Substitutions in a Minibinder Directed at Amycolatopsis Cytidylate Kinase

The starting design was a helical minibinder of 79 residues that rested its third and fourth helices against cytidylate kinase from Amycolatopsis. All structures and outcomes described here were computed, and no affinity measurement supports them.

Target sequence: MARKNKVLISGWTAAGKTTHARLAAAELGWTYLDMSPVMKELTAVNGSRDWTPEQDDIRRRNRAIDIEADRRMLEMVSSGSSIIVDAWLQPWLYRSASAVRLWLGSSRTARTRKCAVSGLRHHEHLSGRQAAKVIRRKDGFARRQFARLYGIRFGYDPTLFDLHIDNSAYIAETSIAASDAGIREFQPVLMRRLEALLEAGSRR

Starting design: MDEVVKEFYEFVEKHKNDPSFKKIIKKVAKKLGKDNKRIEKLLSHVADNPDALKVAFHSFSEEEQKEILKKLKEEAKKQ

Structure prediction before any mutation:
Amino acid sequence: MARKNKVLISGWTAAGKTTHARLAAAELGWTYLDMSPVMKELTAVNGSRDWTPEQDDIRRRNRAIDIEADRRMLEMVSSGSSIIVDAWLQPWLYRSASAVRLWLGSSRTARTRKCAVSGLRHHEHLSGRQAAKVIRRKDGFARRQFARLYGIRFGYDPTLFDLHIDNSAYIAETSIAASDAGIREFQPVLMRRLEALLEAGSRR
Amino acid sequence: MDEVVKEFYEFVEKHKNDPSFKKIIKKVAKKLGKDNKRIEKLLSHVADNPDALKVAFHSFSEEEQKEILKKLKEEAKKQ
Repeated sequence: MARKNKVLISGWTAAGKTTHARLAAAELGWTYLDMSPVMKELTAVNGSRDWTPEQDDIRRRNRAIDIEADRRMLEMVSSGSSIIVDAWLQPWLYRSASAVRLWLGSSRTARTRKCAVSGLRHHEHLSGRQAAKVIRRKDGFARRQFARLYGIRFGYDPTLFDLHIDNSAYIAETSIAASDAGIREFQPVLMRRLEALLEAGSRR
Repeated sequence: MDEVVKEFYEFVEKHKNDPSFKKIIKKVAKKLGKDNKRIEKLLSHVADNPDALKVAFHSFSEEEQKEILKKLKEEAKKQ
């Protein structure tokens, strides 16, 4: 393998992983992958949302669901080429040198604003307090589940990630307009850093 | 699928129902843990769940994977 052909994006809830992963995939002409289709199939929960409390309840009661989801994602990641993967734990589970591991950092304040904006896009009006509670619940569940399943301490790890970029400054207020402007401003910064790593991919 | 991963999956499938399986995994985890605490912690954590063990194995480097498999095969021979 002469170059890096996969990007694995991780970060805490509402850091912007899905948005920037989809944009990166489109800009590169690559395929976007995430856990949502696999998780919907395994939990038999349908809907337009990528995550629901019902899915979390089912997963909490049955570790085998999460283990199988991770197995299926590893198969897709391992066999895939030219893919952007938006998944929490894949940077820990897929250690091949063929992948760039990206941690998307975002402050609690910025993530709270982005979470509230995500609600607005789905015609849900969350207060800042409600958005912060959603973030705490999702992050807490993920942290506990990864520790429970594999003994993995989820969070930024500079020994694991090739790239750490923070986008906290790119949302000054809770509005769709501010979020869209921030996405437009941050995406080129991200892509410059990411493309540099992809072009530097090893030739052996 | 990488050859070492394929061999590891075969090892797990062959031994997962053996009463000594968990003991073998934990013993190897302890041996390798002298030099690598992460290996000890992860292997010990998943030792009682063959499916989780297979998934977690991917999280080790190729060099670590080869060493883990080598030690597992050696320990299984003692049983």

From helix 3, the binder's His45 and Val46 met the target around Tyr150. From helix 4, Ala52, Val55 and His58 lay across a largely nonpolar surface formed by the target's Ile67, Arg71, Leu74, Leu93 and Tyr150. The backbone of the binder's Ser59 hydrogen-bonded to the target's Arg95, which also lay near the like-charged Arg38 of the binder. Each candidate carried one substitution in the binder and was compared with the working design, the best found up to that point.

1. The first candidate changed His45 to Asn. In helix 3, the histidine had hydrogen-bonded to the target backbone at Ala147, Arg148 and Gly151 and rested against Arg148, Tyr150 and Gly151. Predicted affinity was lower, and the substitution was dropped. The complex could not be modelled reliably, but the shorter amide probably could not reproduce the ring's combination of hydrogen bonding and flat contact.

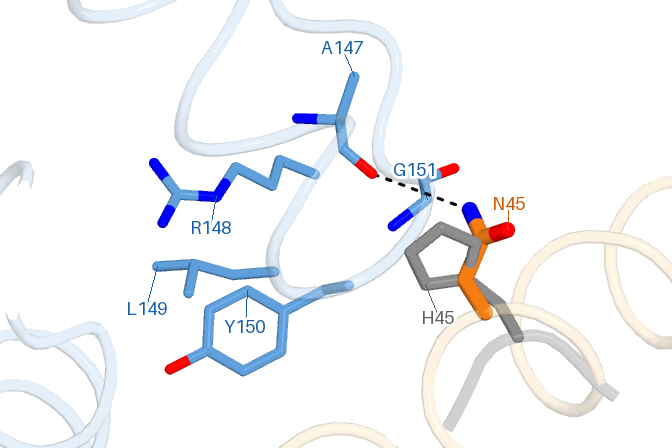
His45 to Asn beside target residues Ala147 to Gly151, with the old side chain in gray, the new one in orange and the target's residues in blue. Only one of the repeated predictions is pictured each time, with dashes for its possible hydrogen bonds; only those that persist from model to model count as bonds in the text.

2. Val55, which sat in helix 4 against the target's Arg71, Leu93 and Tyr150, was changed to Phe. This candidate ranked far lower and was discarded. No dependable binding arrangement emerged, which suggested that a rigid aromatic ring was too bulky for the space among those side chains.

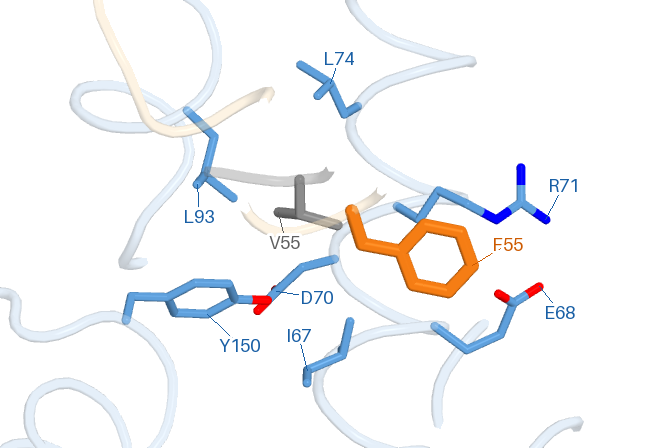
Val55 to Phe, with target residues including Arg71, Leu93 and Tyr150.

3. Ser59 to Gln altered the helix 4 residue whose backbone bonded to the target's Arg95. By the model, the candidate was far more likely to bind, and it became the working design. Gln59 hydrogen-bonded to the backbone of the target's Tyr150 and lay against Ile152, while the binder's His58 gained contact with Leu93. The longer side chain plausibly helped in this setting by reaching target backbone that serine could not.

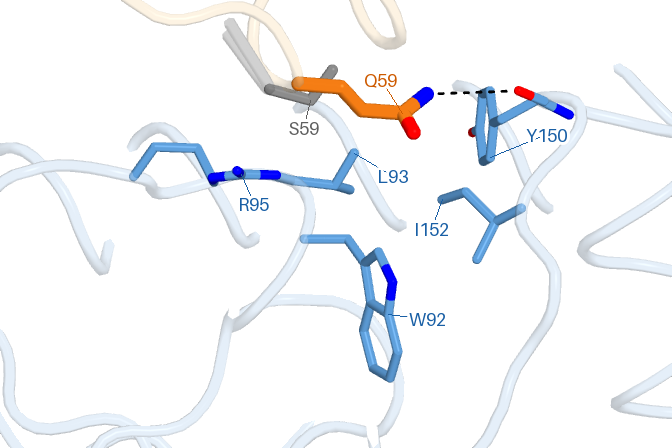
Ser59 to Gln, with the target's Trp92, Leu93, Arg95, Tyr150 and Ile152.

4. The neighbouring His58, now in contact with both Leu74 and Leu93 of the target, was changed to Met. The candidate underperformed badly in silico, so histidine stayed. Methionine kept the Leu74 contact but lost Leu93. Although a nonpolar chain might seem suited to leucines, the compact shape or polarity of the histidine ring may have mattered more.

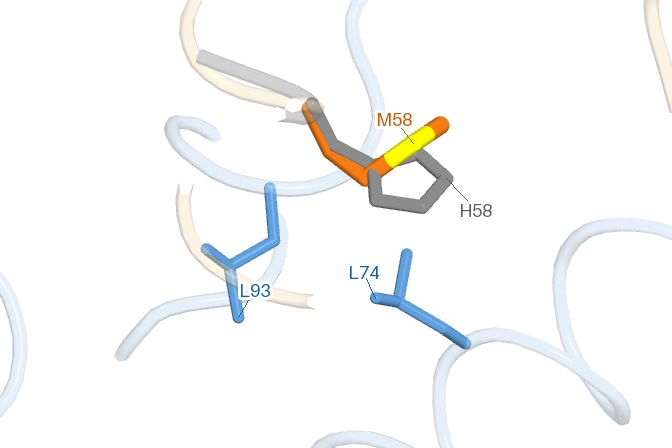
His58 to Met, with the target's Leu74 and Leu93.

5. Near the start of helix 4, Ala52 only grazed the target's Ile67, Leu149 and Tyr150 in the working design. Changing Ala52 to Pro was expected to hurt binding, and it was not adopted. Proline made fuller contact with Ile67 and Tyr150, so the contacts did not explain the decline. Its constrained backbone may have shifted the helix unfavorably.

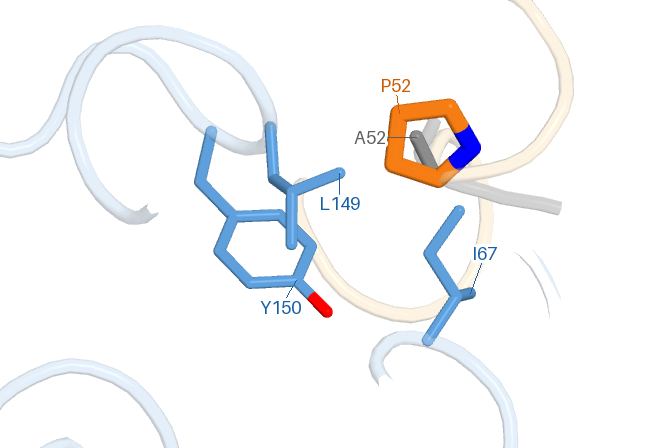
Ala52 to Pro, with the target's Ile67, Leu149 and Tyr150.

6. Ala56 to Tyr enlarged a helix 4 residue that lay against the target's Tyr150. Predicted affinity fell sharply, and alanine was retained. The model could not place this binder with any certainty. The helix probably approached Tyr150 too closely here to leave room for much more than a methyl group.

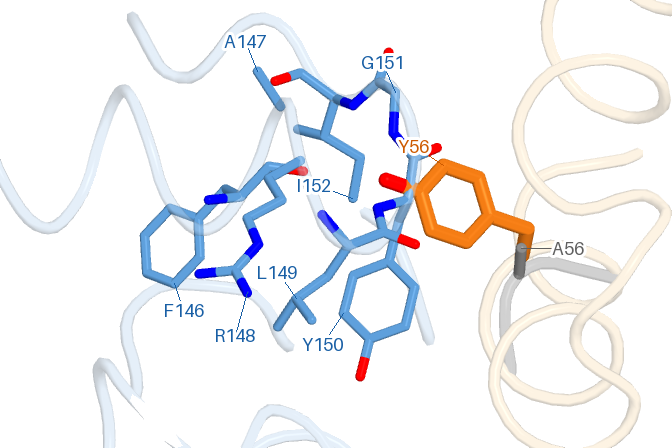
Ala56 to Tyr laid onto the earlier design's pose, with target residues Phe146 to Ile152.

7. The next substitution was His45 to Tyr. In the working design, the histidine bonded to the target backbone at Ala147 and Arg148 and touched Tyr150 and Gly151. The candidate ranked far lower and was set aside. Its position on the target was uncertain, but aromatic character alone appeared insufficient, perhaps because tyrosine is longer and lacks the ring nitrogens that form histidine's hydrogen bonds.

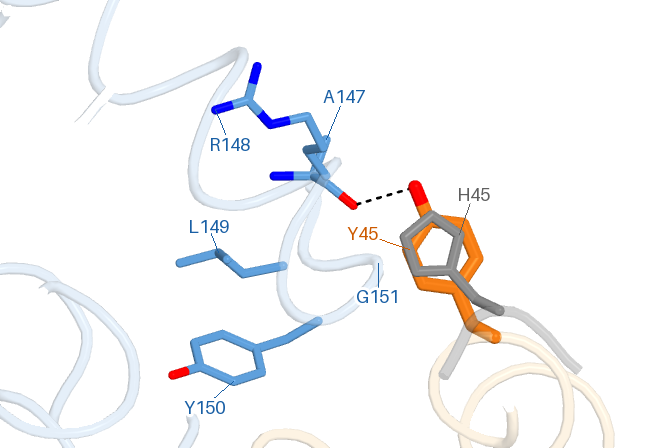
His45 to Tyr, with target residues Ala147 to Gly151.

8. His58 to Tyr placed a larger ring at the helix 4 position facing the target's Leu74 and Leu93. The model judged this candidate much less likely to bind, and the working design was unchanged. Tyrosine touched both leucines, so lost contacts could not account for the result. Together with the methionine candidate, it suggested a preference for histidine's particular size or polarity.

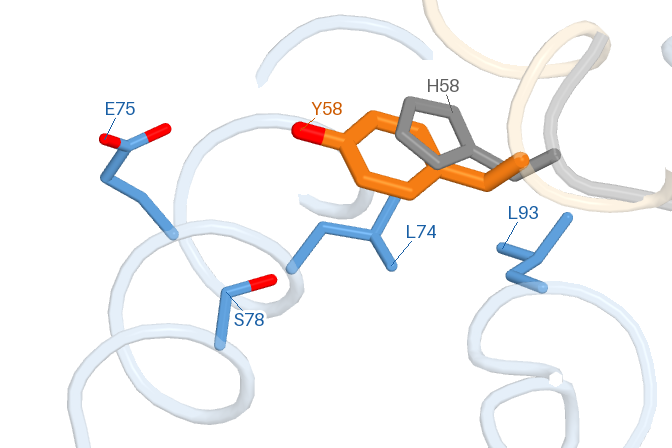
His58 to Tyr, with the target's Leu74, Glu75, Ser78 and Leu93.

9. In helix 3, Val46 made only glancing contact with the target's Leu149 and Tyr150. The candidate with Val46 changed to Asp outperformed the working design in silico and replaced it. Aspartate brushed the same residues and also Arg148, without forming a salt bridge. A negative charge near that arginine may have been favorable, although such light contacts left the cause uncertain.

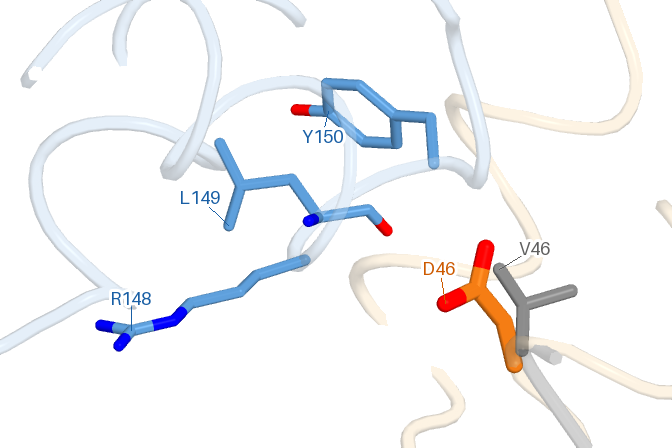
Val46 to Asp, with the target's Arg148, Leu149 and Tyr150.

10. Gln59, which bonded to the target backbone at Tyr150 and lay against Ile152, was changed to Tyr. The substitution was expected to hurt binding severely and was rejected. No trustworthy complex was obtained. A large, rigid ring probably could not be accommodated where smaller polar side chains had fitted.

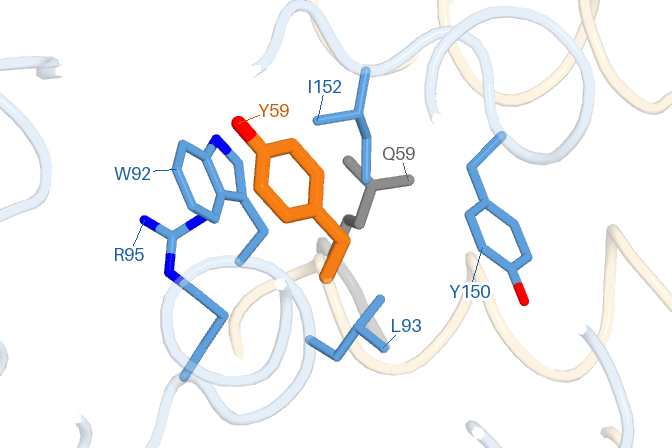
Gln59 to Tyr, with the target's Trp92, Leu93, Arg95, Tyr150 and Ile152.

11. Leu53 to Ala shortened a helix 4 residue that had no consistent contact with the target. Predicted affinity was higher, and the substitution joined Asp46 and Gln59 in the working design. Ala53 had no steady contact either, but the binder's Asn49 now hydrogen-bonded to the target's Arg63, and its Asp51 formed a salt bridge with Arg63 and touched Ile67. The benefit was presumably indirect, with the smaller side chain letting the start of helix 4 and the preceding loop settle against the target.

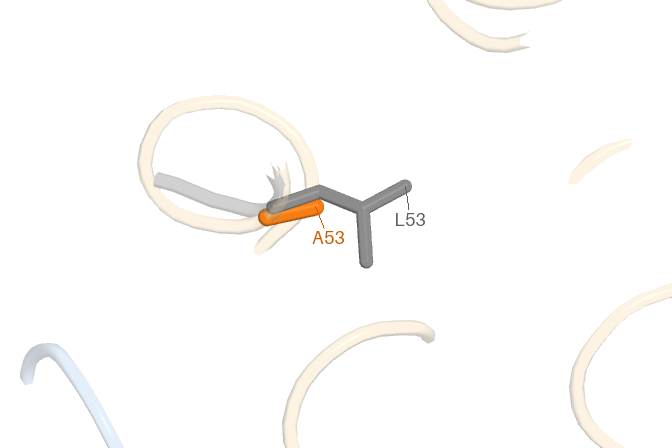
Leu53 to Ala, with no target residue close enough to be drawn.

12. Leu42, a helix 3 residue that lightly touched the target's Tyr150 and Gly151, was changed to Lys. The candidate ranked far lower and was not kept. Lysine gained a hydrogen bond to the backbone of Gly151, but the binder's Asn49 and Asp51 lost their bonds to Arg63, and Asp51 lost contact with Ile67. The local gain seemed to be outweighed by these losses, possibly because leucine had helped hold the binder's helices in position.

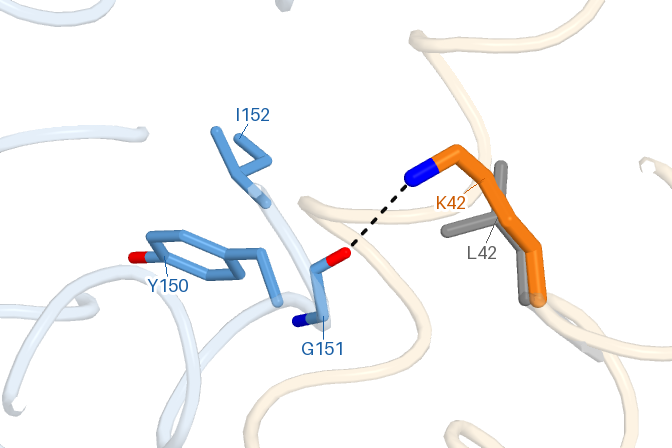
Leu42 to Lys, with the target's Tyr150, Gly151 and Ile152.

13. Gln59 to Ser restored the original residue, removing the side chain that reached the target's Tyr150 backbone and Ile152. Predicted affinity was about the same, and glutamine remained in the working design. Ser59 resumed its backbone bond to Arg95, while the binder's Ala52 lost contact with Leu149. Glutamine's earlier advantage thus appeared to depend on context, perhaps counting for less once Asp46 and Ala53 were present.

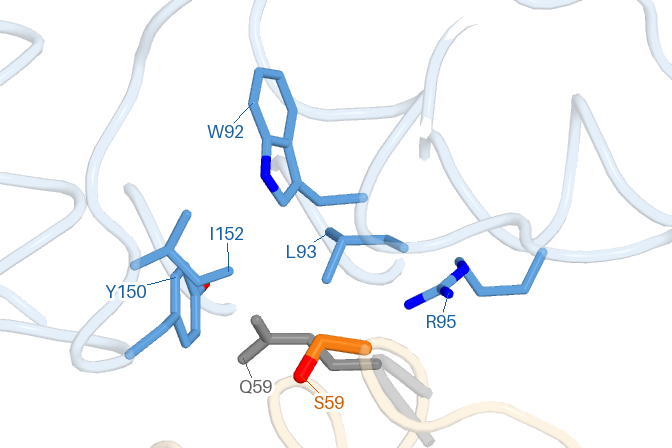
Gln59 to Ser, with the target's Trp92, Leu93, Arg95, Tyr150 and Ile152.

14. Val55 to Ala trimmed the side chain seated among the target's Arg71, Leu93 and Tyr150. By the model, binding became far less likely, and valine was kept. The candidate found no well-defined position on the target. A methyl group probably left too much of this nonpolar hollow empty, just as phenylalanine had seemed to overfill it.

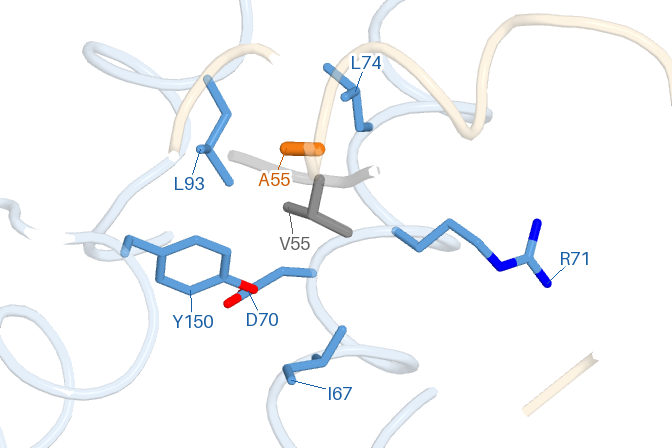
Val55 to Ala, with target residues including Arg71, Leu93 and Tyr150.

15. His45 to Gln put a flexible amide in place of the ring that bonded to the target backbone at Ala147 and Arg148 and rested against Arg148, Tyr150 and Gly151. The candidate underperformed by a wide margin in silico and was abandoned. As with asparagine and tyrosine, the modelled complex was unreliable. Similar reach and polarity were apparently not enough without the geometry of the histidine ring.

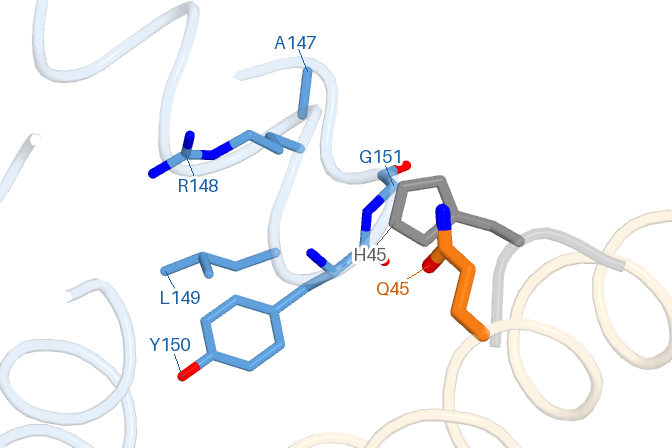
His45 to Gln, with target residues Ala147 to Gly151.

16. Val55 to Leu lengthened the aliphatic side chain facing the target's Arg71, Leu93 and Tyr150. The candidate ranked about level with the working design, which kept valine. Leucine retained Arg71 and Tyr150 and exchanged Leu93 for Ile67 and Asp70. The hollow therefore seemed to accept either medium-sized branched side chain, with somewhat different contacts.

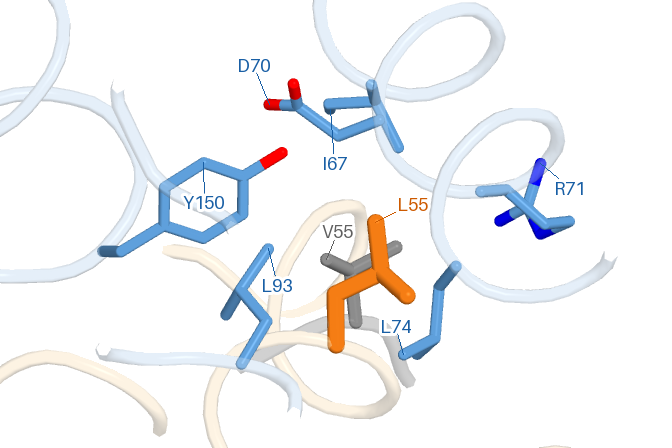
Val55 to Leu, with the target's Ile67, Asp70, Arg71, Leu74, Leu93 and Tyr150.

The best design overall combined Val46 to Asp, Leu53 to Ala and Ser59 to Gln. It ranked far higher than the starting design, and its interface was predicted with confidence.

Final design: MDEVVKEFYEFVEKHKNDPSFKKIIKKVAKKLGKDNKRIEKLLSHDADNPDAAKVAFHQFSEEEQKEILKKLKEEAKKQ

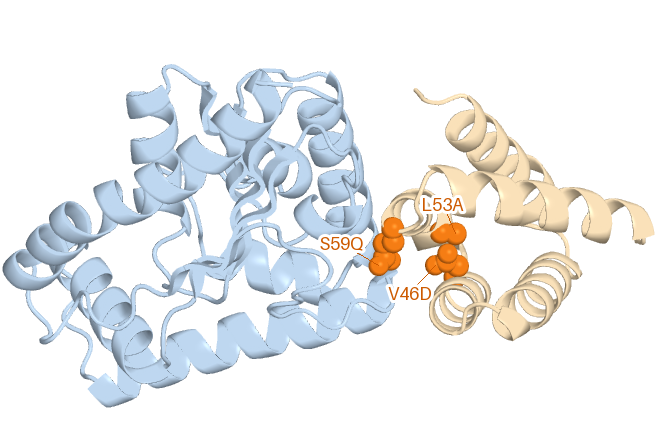
The whole final complex, with the target in pale blue, the binder in pale orange and the side chains that differ from the start as orange spheres.

The predictions favored a binder that surrounded the target's Tyr150 and hydrogen-bonded to the backbone nearby. Histidine was preferred to every alternative tried at binder position 45, facing Ala147 to Gly151, and at position 58, facing Leu74 and Leu93. Position 55 called for a medium-sized aliphatic residue, valine or leucine, while alanine suited the close approaches at 52 and 56. Position 59 accepted a polar residue, with glutamine much better at first and serine comparable later. At the margins, the predictions favored aspartate at 46 near the target's Arg148, leucine at 42, and alanine at 53, which brought the binder's Asn49 and Asp51 into contact with the target's Arg63. They argued against replacing either histidine, introducing large aromatic residues at 55, 56 or 59, shrinking 55 to alanine, and placing proline at 52 or lysine at 42.